Edits to a minibinder against a Frankia RyR domain protein

This site asked a small protein to satisfy two kinds of chemistry at once. It presented a strand whose backbone needed hydrogen-bond partners, next to a largely nonpolar surface between helices that called for a close fit of side chains. The target was a RyR domain protein from Candidatus Frankia alpina, possibly one domain of a longer chain.

Target sequence: MIERFARASHERYLAAERRRGTAMGSRPAMVLWEELPDDLQDSNRAQVAQFGEILQAAQTLMLMPAGEADTDFAFTADEIDELAQQEHQRWRREREARGYTLGPTQQNGPDRRHPAIVDWSALSETDRERDRDVIRSLPAILAHVGLRIVRLDDSA

Starting binder, 90 residues: MDRTSRAKKIIKDFLKENGYTYDDLLQSFSRSEDGSDDKFTIALELKDGMVRIKYDKDKGVSASRLKLSEDDKNKNLFQLVIENPGKIFQ

Structure prediction before any mutation:
């Protein structure tokens, strides 16, 4: 199950980047899943655990088995923005724990650098949109593995 | 009443009866093995632990705390369900 989530998350990342005009092979992560270095595959597997944290942070949600055509849940624009900021902070903490620091280009070798190791307010709009895409993709990734999101009624 | 609506009511009633609010509820799952509205399981992750609630049209509602192994204590409900749903929903 974790492998299916990690692959689905990566494939949606690639689709979003290609829509922005990012070329395959232009960045370490811009390769097919099978070509993704083990370290980056492991980063995507760790992201599956973070999906649980994203769901907890949004609002009180219930997950249940999905049918083929259940695409009726979407996060609101405000939820997407707030959760994207939280996801960026979680991603930054995970990268820093693995020895990454700020640098003008991504370096995964012994000297670990990433240009997005900054606060949300200092991110480019392209980088902010990447974080928003993570949140937007979550309902579809869940549907791909047979789950759907239901909002609990706070007034009930 | 369909399973979604019934599960929402069961969750609301459980929280109220046990002195919780929705702020205490971190995550929930609802599952029936056969898609039945008459028999299903709800799993709750609360700030102070995890609960399994079983609904049966004829027997009603029963709730119990989940006992988690040492390896599972640091995992959220989503992780537990994804890795081994039998521990949660059996």

All structures here were modelled, and every effect on binding was judged from the predicted interface, with nothing measured.

In the starting model, the binder's first strand paired with target L61 and L63 through S28 and S30. Its first helix lay against the target's strands and the adjoining L152, while F78 and I82 of its second helix met the target's helical side. Each step edited the best design so far, called the parent, and every edited position belonged to the binder.

The first step, Q27E, was expected to leave affinity about the same. On the binder's first strand, glutamine had formed a hydrogen bond to the backbone of target L61, whereas glutamate only grazed that residue and its neighbors. A carboxylate cannot donate a hydrogen bond as an amide can, but the loss appeared to matter little. The parent stood.

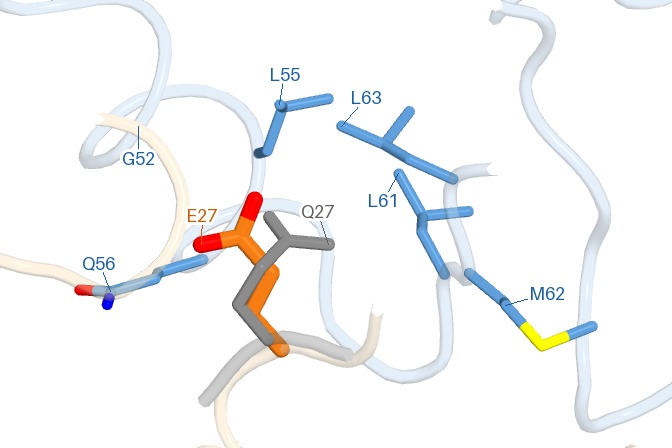
Q27E beside target G52, L55, Q56 and L61 to L63, with the old side chain gray, the new one orange and target residues blue. These views use one predicted model apiece and draw its polar contacts as dashes; some don't hold up in repeat predictions, and the text doesn't count them.

R3V, in the first helix, brought no expected change in affinity. Neither arginine nor valine held a steady contact with the target. The pose moved, bringing binder T4 against target L63 and parting binder A7 from target M62, among other exchanges that seemed to balance. The edit was not kept.

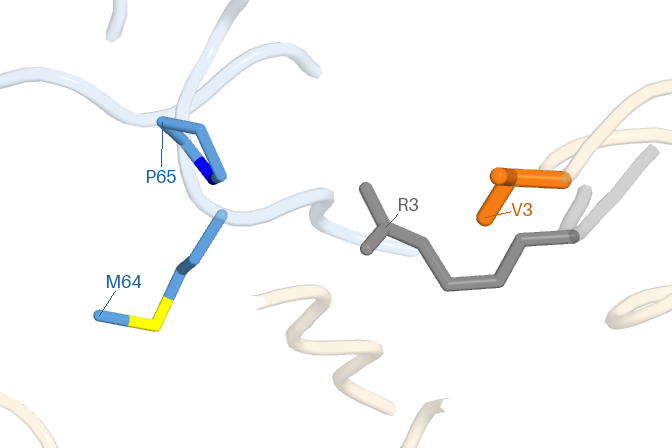
R3V with target M64 and P65.

With F29E, expected affinity was again similar. The phenylalanine, on the first strand, had rested on target L63 and L147, and glutamate retained only L63. Tolerance of a charge suggested that this position was not tightly buried. The starting design remained the parent.

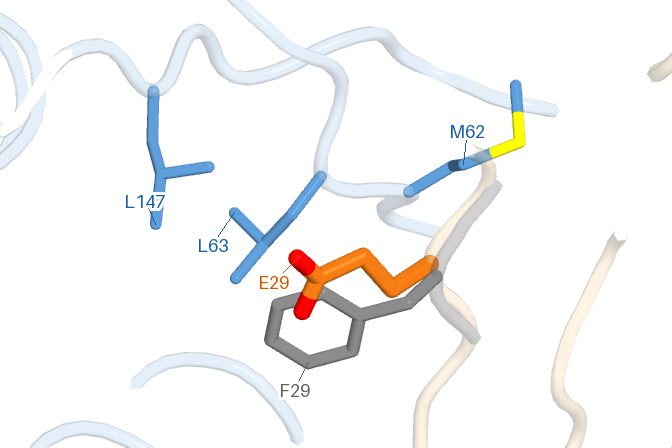
F29E with target M62, L63 and L147.

I82L was expected to enhance affinity. In the second helix, isoleucine had contacted target M1 and F5, and leucine reached I2 as well. Leucine branches farther from the backbone and suits helices better, which may have eased the fit. The whole pose also shifted: binder R3 gained a hydrogen bond to the backbone of target M64, and binder S28 and S30 now paired with target M62 and M64. The benefit therefore could not be assigned to one contact. This design became the parent.

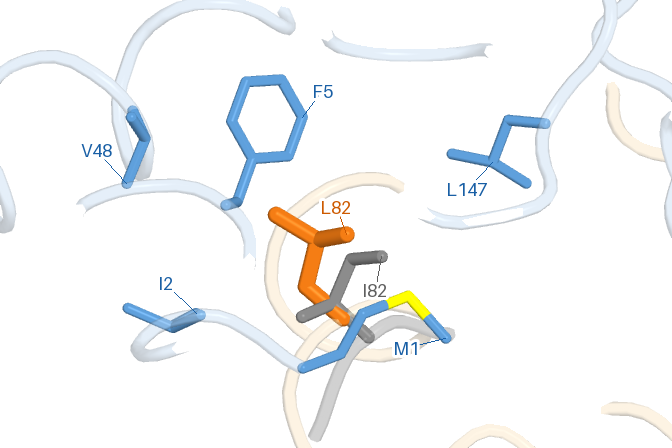
I82L with target M1, I2, F5, V48 and L147.

R3K made no appreciable difference to expected affinity. In the new pose, arginine touched target L63 and hydrogen-bonded to the backbone of M64 and P65. Lysine instead leaned on M64 and formed a salt bridge with target E68. One polar attachment apparently substituted for another, and arginine stayed.

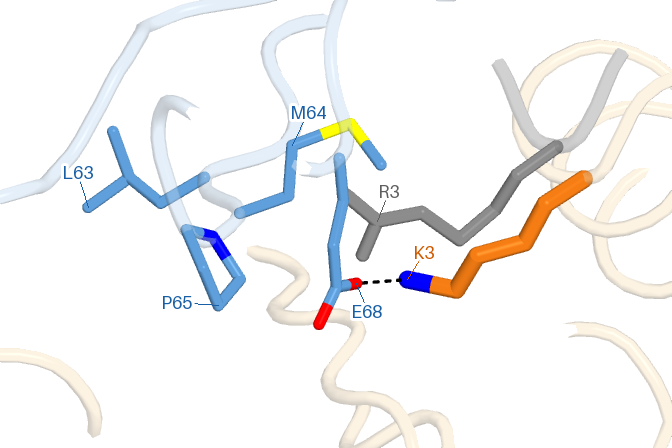
R3K with target L63, M64, P65 and E68.

The combination K8R, N76K and F78L was expected to bind about as well as the parent. At position 8, arginine kept the hydrogen bond to the backbone of target R151 but not the salt bridge to D154. Loop position 76 traded a glancing contact with target A49 for one with E53. F78 had filled a pocket lined by target F5, V48, F51, G52, L55, M62 and L142, while the smaller leucine merely brushed G52, M62 and L147. The contacts did not explain why so much lost packing cost so little. None of these edits was retained.

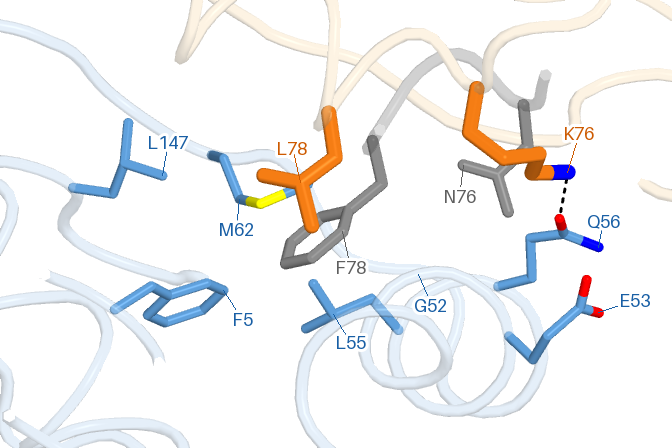
F78L and N76K with target F5, G52, E53, L55, Q56, M62 and L147.

F89Q left expected affinity essentially unchanged. Phenylalanine, in the binder's terminal loop, had touched target M64, and glutamine found no lasting partner. Elsewhere binder Q27 exchanged a hydrogen bond to target G52 for one to T60. The ring's contact seemed dispensable, and the parent was kept.

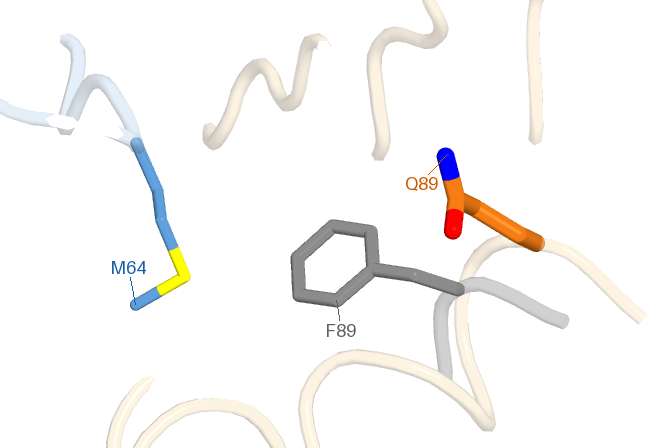
F89Q with target M64.

Together, S28I, F78Y and Q79R were expected to reduce affinity. Isoleucine preserved the backbone pairing with target M62 and touched L61 and L152, but lacked serine's hydrogen bond to the backbone of T60. Tyrosine hydrogen-bonded to the backbone of target V48 and stayed against F51 and G52, while losing F5, L55, M62 and L142. Arginine gave up the contact of Q79 with target A49. The tyrosine hydroxyl may have drawn the ring out of its nonpolar pocket, though no single edit could be blamed. All were discarded.

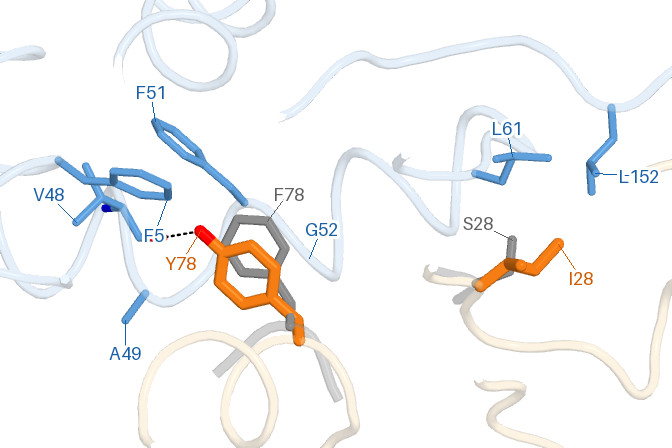
F78Y and S28I with target F5, V48, A49, F51, G52, L61 and L152.

S28M, F78G and L82K were expected to reduce affinity sharply. The original residues had supplied hydrogen bonds to target T60 and M62, the ring in the pocket, and the cover over target M1, I2 and F5. The variant could not be placed reliably on the target, so its contacts were unknown. Plausibly, glycine emptied the pocket and weakened the helix, lysine put charge on a nonpolar patch, and methionine removed a useful hydroxyl. Their shares could not be separated, and the parent stood.

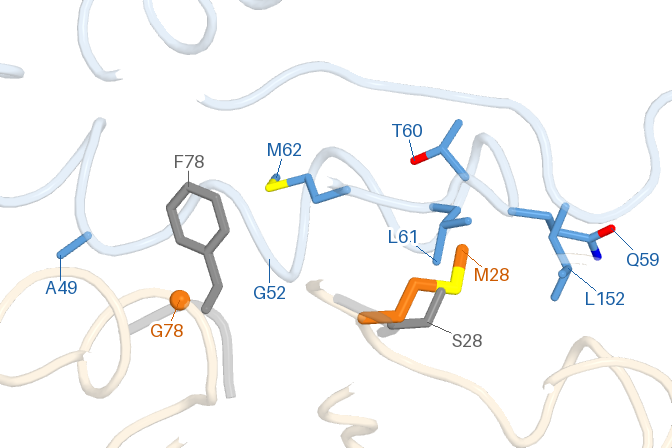
S28M and F78G with target A49, G52, Q59 to M62 and L152.

For I11V, in the first helix, expected affinity held level. Both side chains lay against target L152, so the extra carbon of isoleucine seemed unnecessary for that contact. The edit was not adopted.

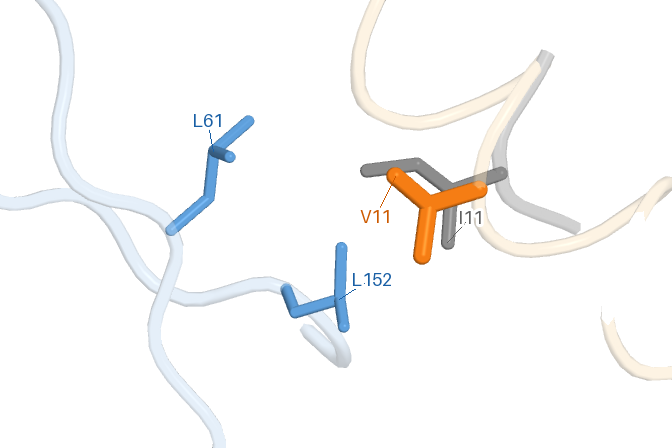
I11V with target L61 and L152.

F29V was likewise neutral for expected affinity. In this parent, phenylalanine touched target M62 and L147, and valine, a residue well suited to strands, kept only M62. As with the earlier glutamate, giving up L147 appeared harmless. Phenylalanine remained.

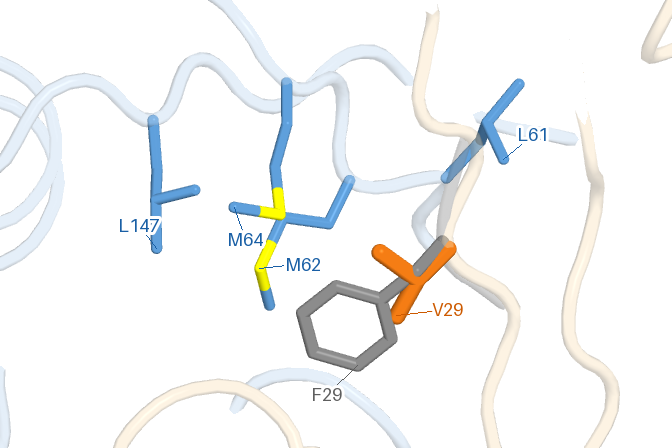
F29V with target L61, M62, M64 and L147.

E83L was expected to reduce affinity. Glutamate, in the second helix, had rested against target I2, and leucine scarcely reached it despite being more hydrophobic. The binder shifted, losing the contacts of its R3 and T4 with target L63 and the R3 hydrogen bond to target M64, while its T4 gained one to target R148. That rearrangement may have been the cost, though the local contacts did not show its cause. The edit was dropped.

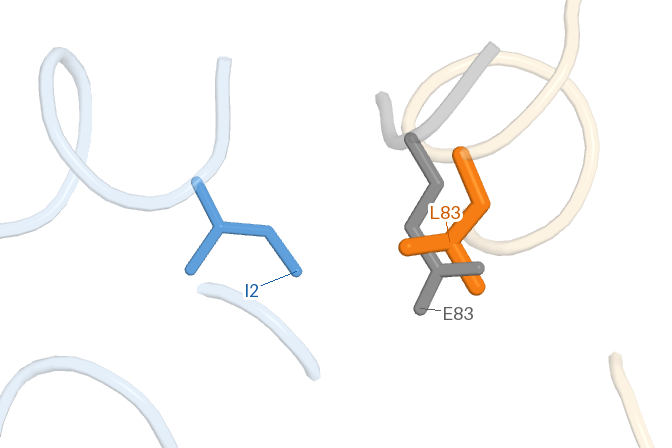
E83L with target I2.

V61A, L82I and I88V together produced no clear change in expected affinity. Binder positions 61, in the fourth strand, and 88, in a loop, had no steady target contact before or after. Isoleucine at 82 held target M1 and I2 but lost F5. Since this reversal did not clearly undo the earlier gain, leucine's advantage may have depended on its surroundings. The parent was unchanged.

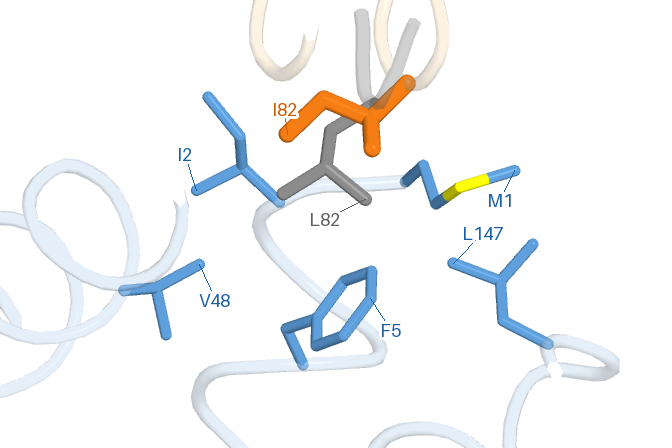
L82I with target M1, I2, F5, V48 and L147.

L82P was expected to have little effect on affinity. Proline kept only target M1, giving up I2 and F5, and binder F78 lost touch with target L55. Proline also tends to disrupt helices, so neither chemistry nor contacts accounted for the tolerance. It argued against treating leucine's reach as essential, although leucine stayed.

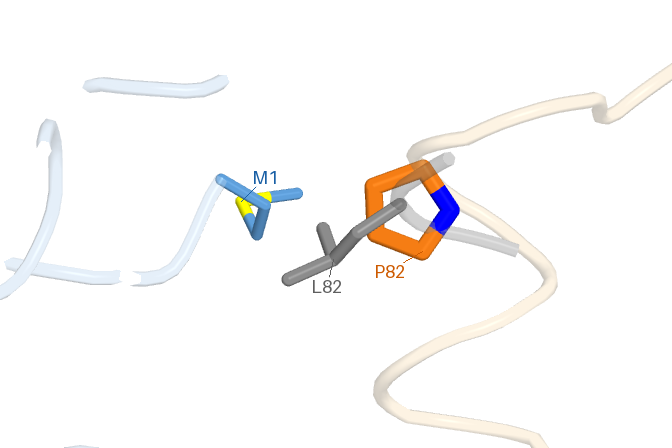
L82P with target M1, the old binder laid onto the new pose.

A reduction in affinity was expected from S30W. Tryptophan retained serine's backbone hydrogen bonds to target M62 and M64 and added a contact with L63. Meanwhile binder R3 and T4 both lost L63, and R3 lost its hydrogen bond to target M64. The bulky ring probably crowded the first helix away from the target's strand. Serine was kept.

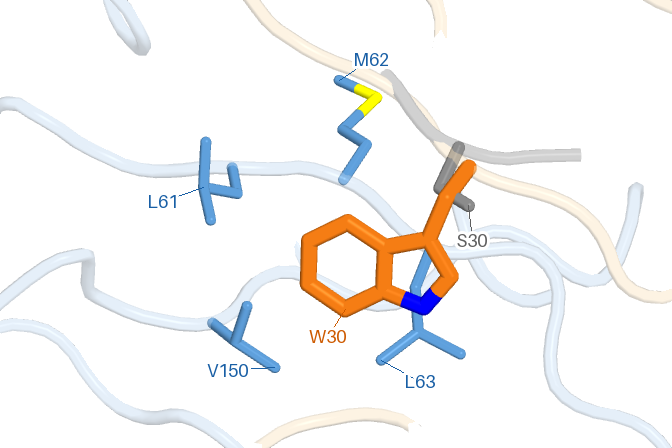
S30W with target L61, M62, L63 and V150.

K9L, Y22K and P85D were jointly expected to enhance affinity. Position 9, in the first helix, made no steady target contact in either form. Loop residue Y22 had lain against target L152 and D153, and lysine formed a salt bridge with D153. In the loop after the second helix, aspartate kept proline's contact with target M1 and added a hydrogen bond to its backbone. Binder L25 and Q27 also gained hydrogen bonds to target Q59 and T60, while Q27 lost its bond to target G52. Better polar pairing at the margins was a plausible cause, but no edit was tested alone. All were carried forward.

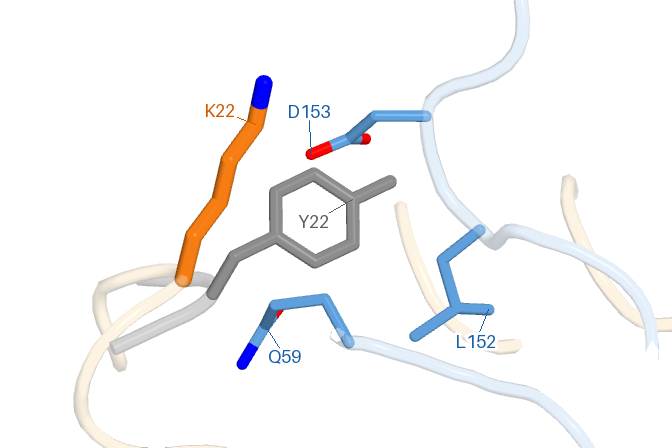
Y22K with target Q59, L152 and D153.

That design, carrying K9L, Y22K, I82L and P85D, was the best overall. Its interface was modelled with confidence, and its expected affinity was far above that of the start.

Final binder: MDRTSRAKLIIKDFLKENGYTKDDLLQSFSRSEDGSDDKFTIALELKDGMVRIKYDKDKGVSASRLKLSEDDKNKNLFQLVLENDGKIFQ

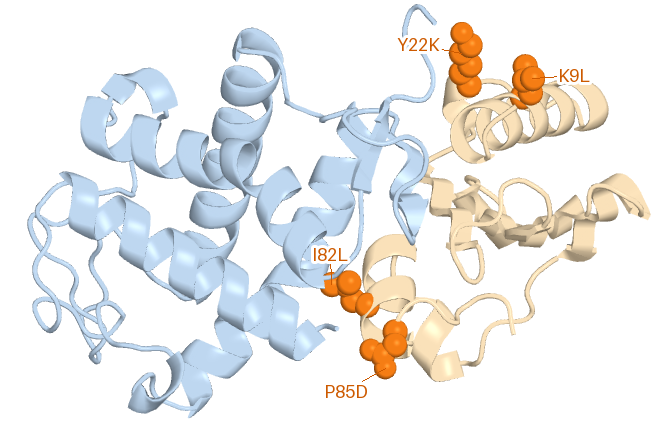
The final complex, target pale blue and binder pale orange, with side chains that differ from the start as orange spheres.

The predictions favored a binder strand paired with target M62 and M64, with small serines at binder positions 28 and 30 and room for R3 and T4 to settle beside the target's strand. In the second helix they favored a nonpolar residue at 78, where phenylalanine filled the pocket around target F5, F51 and L55 most fully, and leucine at 82 over the target's amino terminus, although both positions tolerated some substitution. At the margins, the favored design placed binder K8 and K22 opposite target D154 and D153, and binder D85 against the backbone of target M1. Binder positions 11, 27, 29 and 89 accepted the replacements tried. The predictions weighed against a bulky ring at 30, leucine at 83, and combinations that enlarged residue 28 while putting tyrosine or glycine at 78.